Interviewer: What is the target?

Designer: A protein from Rhodospirillales with a dihydroneopterin aldolase/epimerase domain. Its site combines an exposed strand, a loop and a neighbouring helical stretch.

Interviewer: Here is the target sequence: MSHLRILVNGVASHLRLAPAETAVPVLVSVWLEAAIPGPFAGDTADIDRTVDYSRIVRFILERLDGQGPFPSPEAAARAVARFVFAEDERIRSVRVALSGREGGGPAATVELSLERDHA

And the starting minibinder, 83 residues long: GELSVKLDGDMTAEDVKKAIKEIAKKASPVIALHAFDYILGFYFIRKGDEELYEKLRKAMKEKDFNKKIENVKNFIKSVLEDN

This is the structural model for those sequences.
Amino acid sequence: MSHLRILVNGVASHLRLAPAETAVPVLVSVWLEAAIPGPFAGDTADIDRTVDYSRIVRFILERLDGQGPFPSPEAAARAVARFVFAEDERIRSVRVALSGREGGGPAATVELSLERDHA
Amino acid sequence: GELSVKLDGDMTAEDVKKAIKEIAKKASPVIALHAFDYILGFYFIRKGDEELYEKLRKAMKEKDFNKKIENVKNFIKSVLEDN
């Protein structure tokens, strides 16, 4: 059993928060932990043996803006966490932080830590 | 086995070069390849450079481990050192 930890820290994105329709700038951080069967191996150093970071990063950069409007920053954080868990069943825990940016983002950091619903 | 990677959203090209050099000195080749994949891939996606991201994907798909190491090293030199 191999353990993988990825911290995607401070990725610039935008959120739509109800009742406002205009997207506001935000920094998104995602911490994930996954349990990977078997050792990391040289002859099979393949992204399928690890968690594919690219879909998670692209979701944050390109798709999160289109997911709203969210009723709260906490709801947005849950949507990110739900996406991350859906990308790879080996992911055991996800932490999402949303923090304000200059120009009207969330006033304070919102952080949500979740374990996979059914262990 | 354990792999832990931090992908900072404000890393510059110089930050990426430094991270890669540190990992190359400290990590086993297998761990280093995974870490390079994560760090470079995140950097290219963040910069919107789909062409370089696709080239990285192709380099990482090489099945011969020793050839993959050489291909990735050559790729890194050609892209990040810009020399």

How do they meet?

Designer: Every structure and outcome here is computed, and none is measured. The binder's first strand pairs with the target's strand from H3 to N9. Its second helix lies against the target's loop around F40 and reaches across to V57, while its third helix meets the target's S54 and R58.

Interviewer: Taking mutations in the binder one mutant at a time, is Y53N predicted to sacrifice binding strength?

Designer: Yes, it is. The binder's Y53, in the third helix, rests against the target's S54 and hydrogen-bonds to it. The shorter asparagine does neither and only grazes the target's R58, so reach probably matters here.

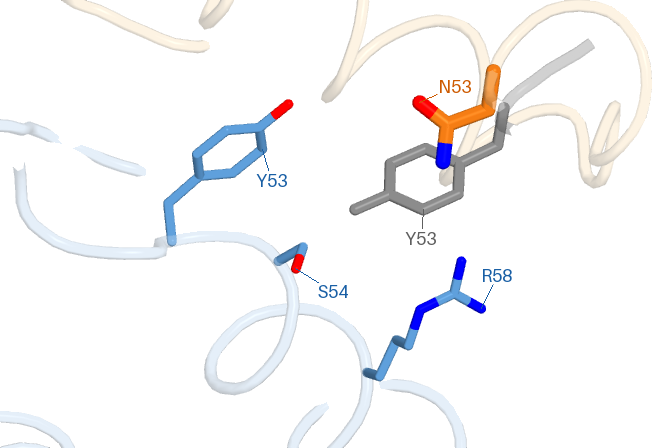
Binder mutation Y53N beside target Y53, S54 and R58, with the old side chain in gray, the new one in orange and target residues in blue. Here and below, any dashes link polar atoms that lie close in one sampled model; only those that persist from model to model count as bonds in the text.

Interviewer: Is Y53K tolerated without loss of predicted affinity?

Designer: No, predicted affinity falls. Lysine is long but flexible, and merely brushes the target's Y53, S54 and R58. Length alone does not seem to replace a ring and its hydroxyl.

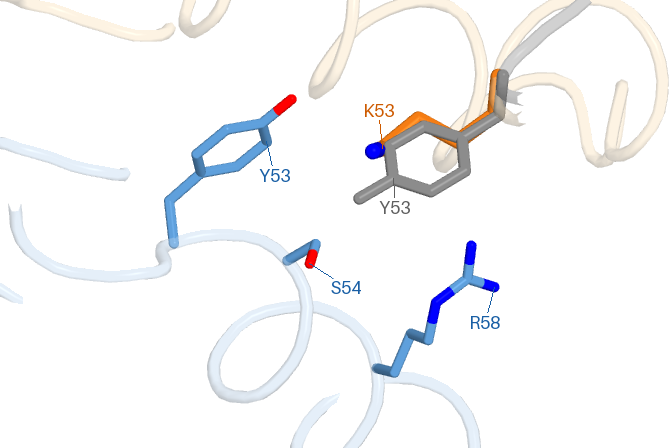
Binder mutation Y53K with target Y53, S54 and R58.

Interviewer: With K6E, I31F and D37S together, would you expect a stronger or weaker binder?

Designer: Much weaker, with no reliable placement on the target. In the parent sequence, K6 on the strand lies against the target's L7 and N9. In the second helix, I31 touches the target's F40 and D37 hydrogen-bonds to the target's Y53. A charge reversal, a bulkier group and a shorter one arrive at once, so none can be singled out.

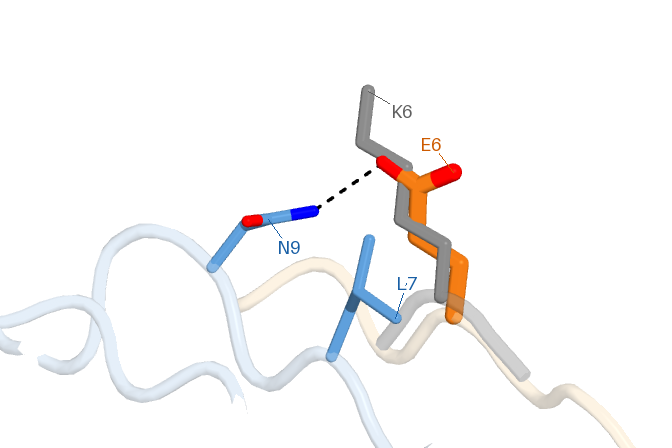
Binder mutation K6E with target L7 and N9.

Interviewer: Would Y53F make the binder better?

Designer: Probably not; the prediction looks worse. Phenylalanine keeps the ring against the target's S54 but cannot hydrogen-bond to it, and a salt bridge appearing between binder R57 and target D52 does not compensate. All three replacements lose that hydrogen bond, which suggests the hydroxyl contributes. Tyrosine stays.

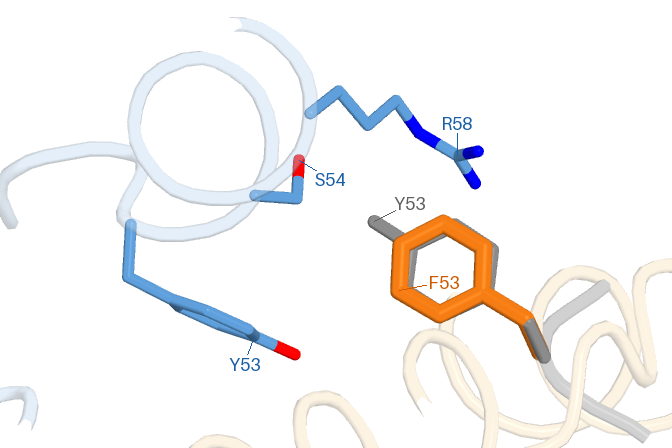
Binder mutation Y53F with target Y53, S54 and R58.

Interviewer: Does Y38F cost any predicted strength?

Designer: No, computed strength is about the same. Y38, in the second helix, sits against the target's L4, I6, T50 and Y53, and hydrogen-bonds to T50 and the V51 backbone. Phenylalanine loses those bonds but keeps all the packing, and binder K61 gains a salt bridge to target D48. Here the ring appears to matter more than the hydroxyl. With no advantage, the mutation is left behind.

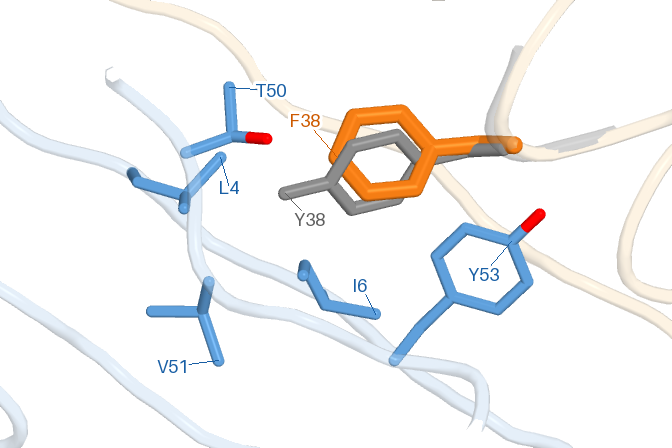
Binder mutation Y38F with target L4, I6, T50, V51 and Y53.

Interviewer: Are E2P, L3T and F42L together tolerated without loss of modelled affinity?

Designer: No, modelled affinity drops sharply and no dependable complex forms. On the parent sequence's strand, E2 makes a salt bridge with the target's R5, and L3 pairs with the target's backbone while touching its L4 and F40. F42, in the second helix, covers the target's V8, V11 and V57. Proline can distort a strand, and the other mutations shrink hydrophobic side chains, so any could contribute.

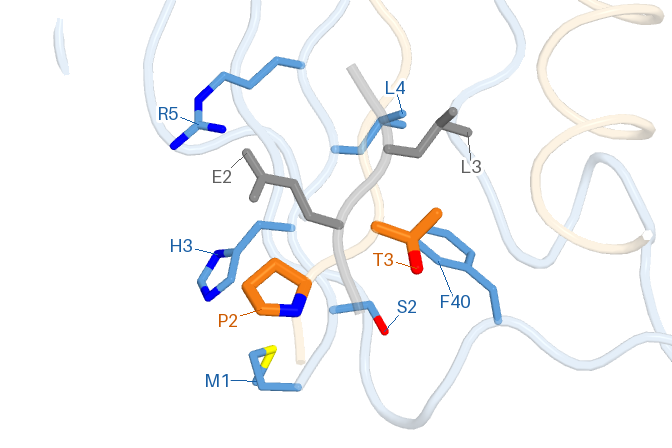
Binder mutations L3T and E2P, laid onto the parent sequence's pose, with target M1 to R5 and F40.

Interviewer: Would you expect V5I, V30A and D37W to give a stronger or weaker binder?

Designer: Weaker. Isoleucine keeps the strand's backbone bonds to the target's R5 and L7. In the second helix, V30 touches the target's F40, A41 and G42, whereas alanine reaches only A41. Tryptophan gives up one of D37's hydrogen bonds to the target's Y53 but leans on that residue and I47. Binder I31 also loses target F40, and binder Y38 loses target L4. Thinner packing around the loop is a plausible cause, though the mutations cannot be separated.

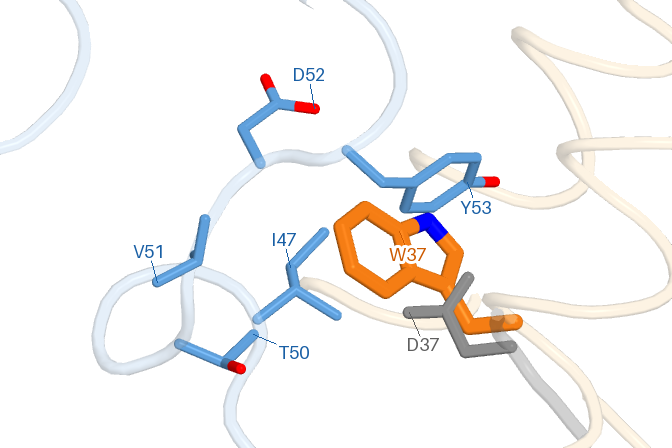
Binder mutation D37W with target I47 and T50 to Y53.

Interviewer: Would V30G alone improve the binder?

Designer: Probably not; it is predicted to be worse. Valine's packing on the target's loop gives way to faint contact with F40, G42 and A45. Glycine also tends to destabilize helices. Both mutants that shrink this residue fare worse, consistent with the loop needing some hydrophobic bulk opposite it.

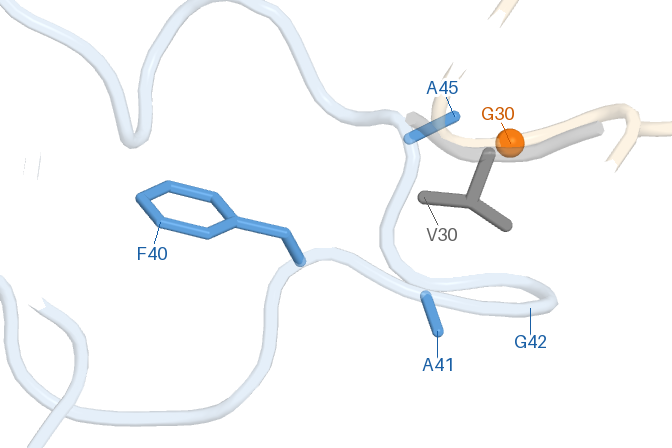
Binder mutation V30G with target F40, A41, G42 and A45.

Interviewer: Is E2T expected to sacrifice strength?

Designer: No, predicted strength is roughly preserved. The salt bridge to the target's R5 goes, but threonine, which suits strands, settles against the target's H3. Binder K61 again pairs with target D48. The bridge to R5 looks dispensable, but there is no net gain, so the parent sequence stands.

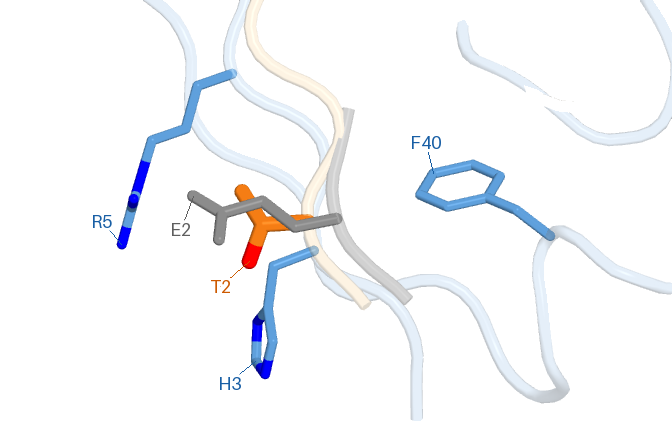
Binder mutation E2T with target H3, R5 and F40.

Interviewer: Is G1S tolerated without loss of predicted affinity?

Designer: Yes, and predicted affinity even improves. G1, just ahead of the binder's strand, makes a backbone hydrogen bond to the target's H3. Serine keeps it and adds a hydrogen bond to the target's S2, plausibly fastening the end of the paired strands. G1S joins the parent sequence.

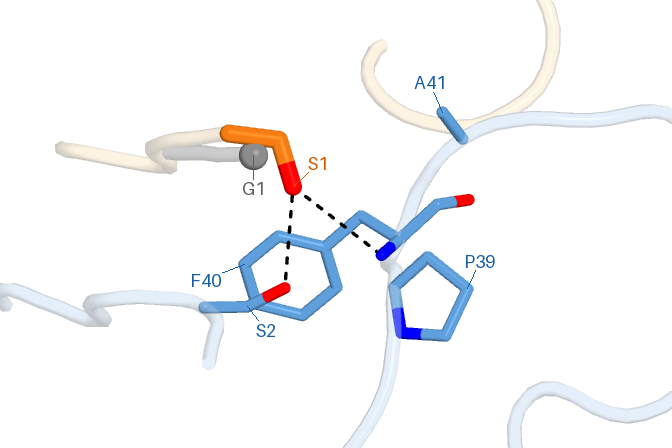
Binder mutation G1S with target S2, P39, F40 and A41.

Interviewer: Would you call F65Q stronger or weaker in the prediction?

Designer: Weaker. F65, in the fourth helix, only skims the target's D43 in this parent sequence. Glutamine rests against the target's T44, while binder V5 loses contact with target I6. These contacts don't readily explain the result; the ring may help support the binder's own fold.

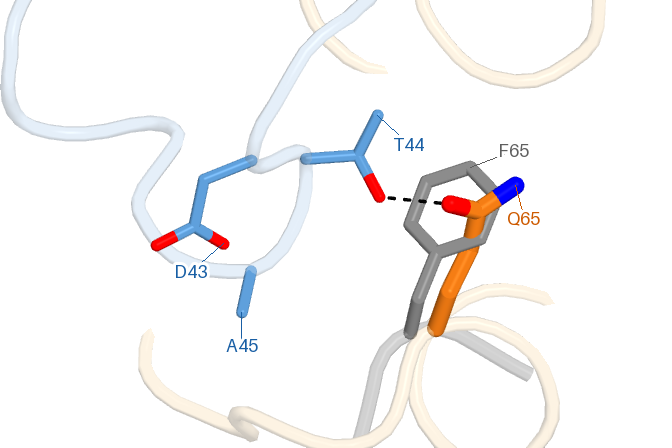
Binder mutation F65Q with target D43, T44 and A45.

Interviewer: Would L3F, H34L and M60F together make the binder better?

Designer: Probably, yes; predicted binding improves. F3 keeps leucine's backbone bonds and sets a larger side chain against the target's L4 and F40. In the second helix, H34 touches only the target's F40 in this parent sequence, while leucine also reaches A45. In the third, M60 has no consistent contact, and phenylalanine just brushes the target's A45 and D46. Some contacts go, including binder L7 with target I6 and binder Y38 with target L4. More hydrophobic surface around the loop may explain the gain, but the credit is shared, and all three are carried forward.

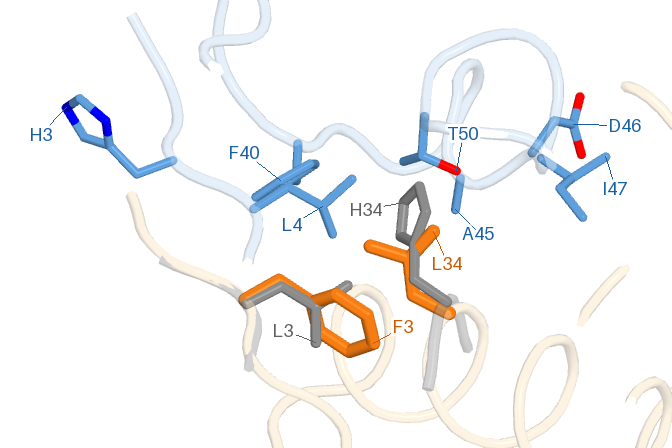
Binder mutations L3F and H34L with target H3, L4, F40, A45, D46, I47 and T50.

Interviewer: Do V5I, L7I and Y38L sacrifice predicted strength?

Designer: Yes, a great deal, and the binder's position becomes uncertain. In the parent sequence, binder V5 and L7 pair with the target's strand and touch its I6 and V8, respectively. Y38L removes the ring that lies against the target's I6 and Y53, along with its hydrogen bonds. The earlier mutant containing V5I still docks, so suspicion leans toward the other two mutations or the combination.

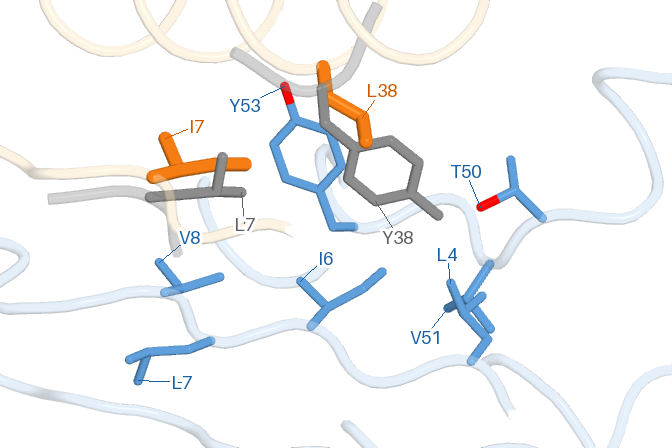
Binder mutations Y38L and L7I with target L4, I6, L7, V8, T50, V51 and Y53.

Interviewer: Are E2D, L34I and L56A tolerated without loss of computed affinity?

Designer: No, computed affinity declines. Aspartate keeps the salt bridge to the target's R5. Isoleucine keeps the target's F40 and A45 and adds A41, while binder V30 shifts from F40 to A45. Alanine, in the third helix, loses L56's faint touch on the target's Y53. So much survives that the contacts give no clear cause. Isoleucine's poorer fit in helices, or lost internal packing at position 56, could contribute.

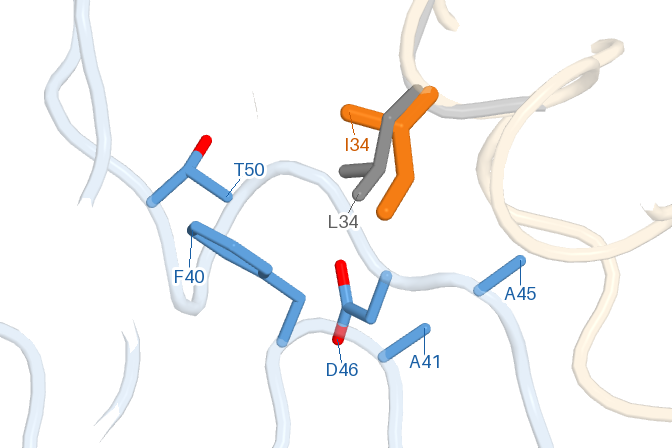
Binder mutation L34I with target F40, A41, A45, D46 and T50.

Interviewer: With V5N, L7I and F65Y, do you expect a stronger or weaker binder?

Designer: Far weaker, with no trustworthy binding arrangement. Asparagine puts a polar group where valine meets the target's I6. Isoleucine moves the side chain's branch point where leucine meets the target's V8. Tyrosine adds a hydroxyl to F65, which here lies against the target's G42. Both mutants containing L7I fare very badly, but it is never tried alone.

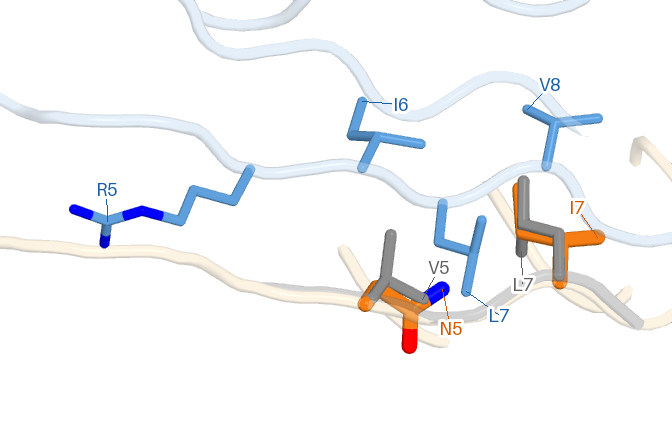
Binder mutations L7I and V5N with target R5, I6, L7 and V8.

Interviewer: Would D8N make the binder better?

Designer: Probably not; the prediction looks unchanged. At the end of the binder's strand, aspartate and asparagine both hydrogen-bond to the target's N9, so the charge seems unnecessary. Binder S1 gains a bond to the target's F40 backbone without evident benefit, and D8 stays.

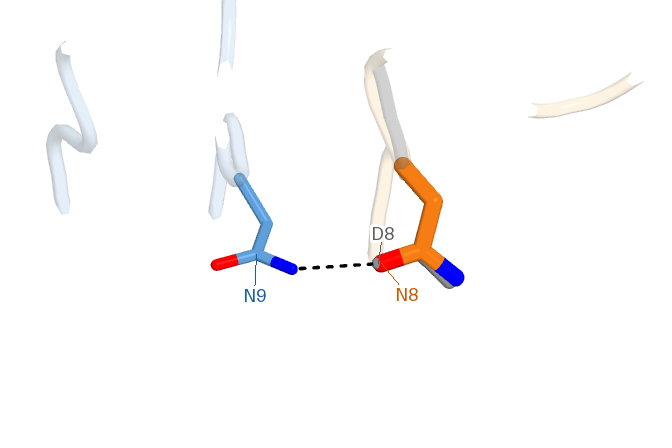
Binder mutation D8N with target N9.

Interviewer: Which design comes out best overall?

Designer: The one carrying G1S, L3F, H34L and M60F. It is predicted to bind far better than the starting design, with a confidently modelled interface.

Its sequence is: SEFSVKLDGDMTAEDVKKAIKEIAKKASPVIALLAFDYILGFYFIRKGDEELYEKLRKAFKEKDFNKKIENVKNFIKSVLEDN

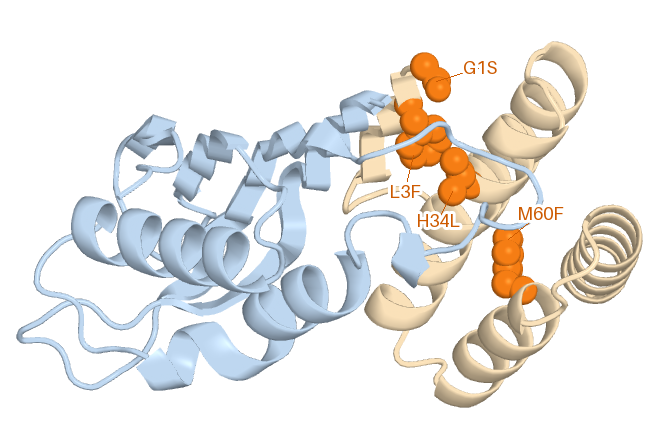
The whole final complex, with the target in pale blue, the binder in pale orange and side chains that differ from the start as orange spheres.

Interviewer: What does this target want from a binder?

Designer: The predictions favor a strand paired with the target's H3 to N9, led by serine at binder position 1, with hydrophobic residues at 3, 5 and 7. Around the target's F40 loop they favor nonpolar packing from binder V30, I31 and L34, with F3, L34 and F60 supported only as a set.

They also favor keeping an aromatic ring at binder position 38, F42 over the target's V8, V11 and V57, and phenylalanine at 65. Tyrosine does best of the residues tried at binder position 53, although the final model shows only its packing against the target's S54, without the hydrogen bond. The charges at binder positions 2 and 8 look negotiable.

Avoid stripping the side chain from binder V30, or swapping out its Y53 or F65 as tried here. Be wary of proline or polar substitutions that disturb the paired strand, of L7I, and of shrinking the rings at 38 and 42, though those warnings come only from combined mutations.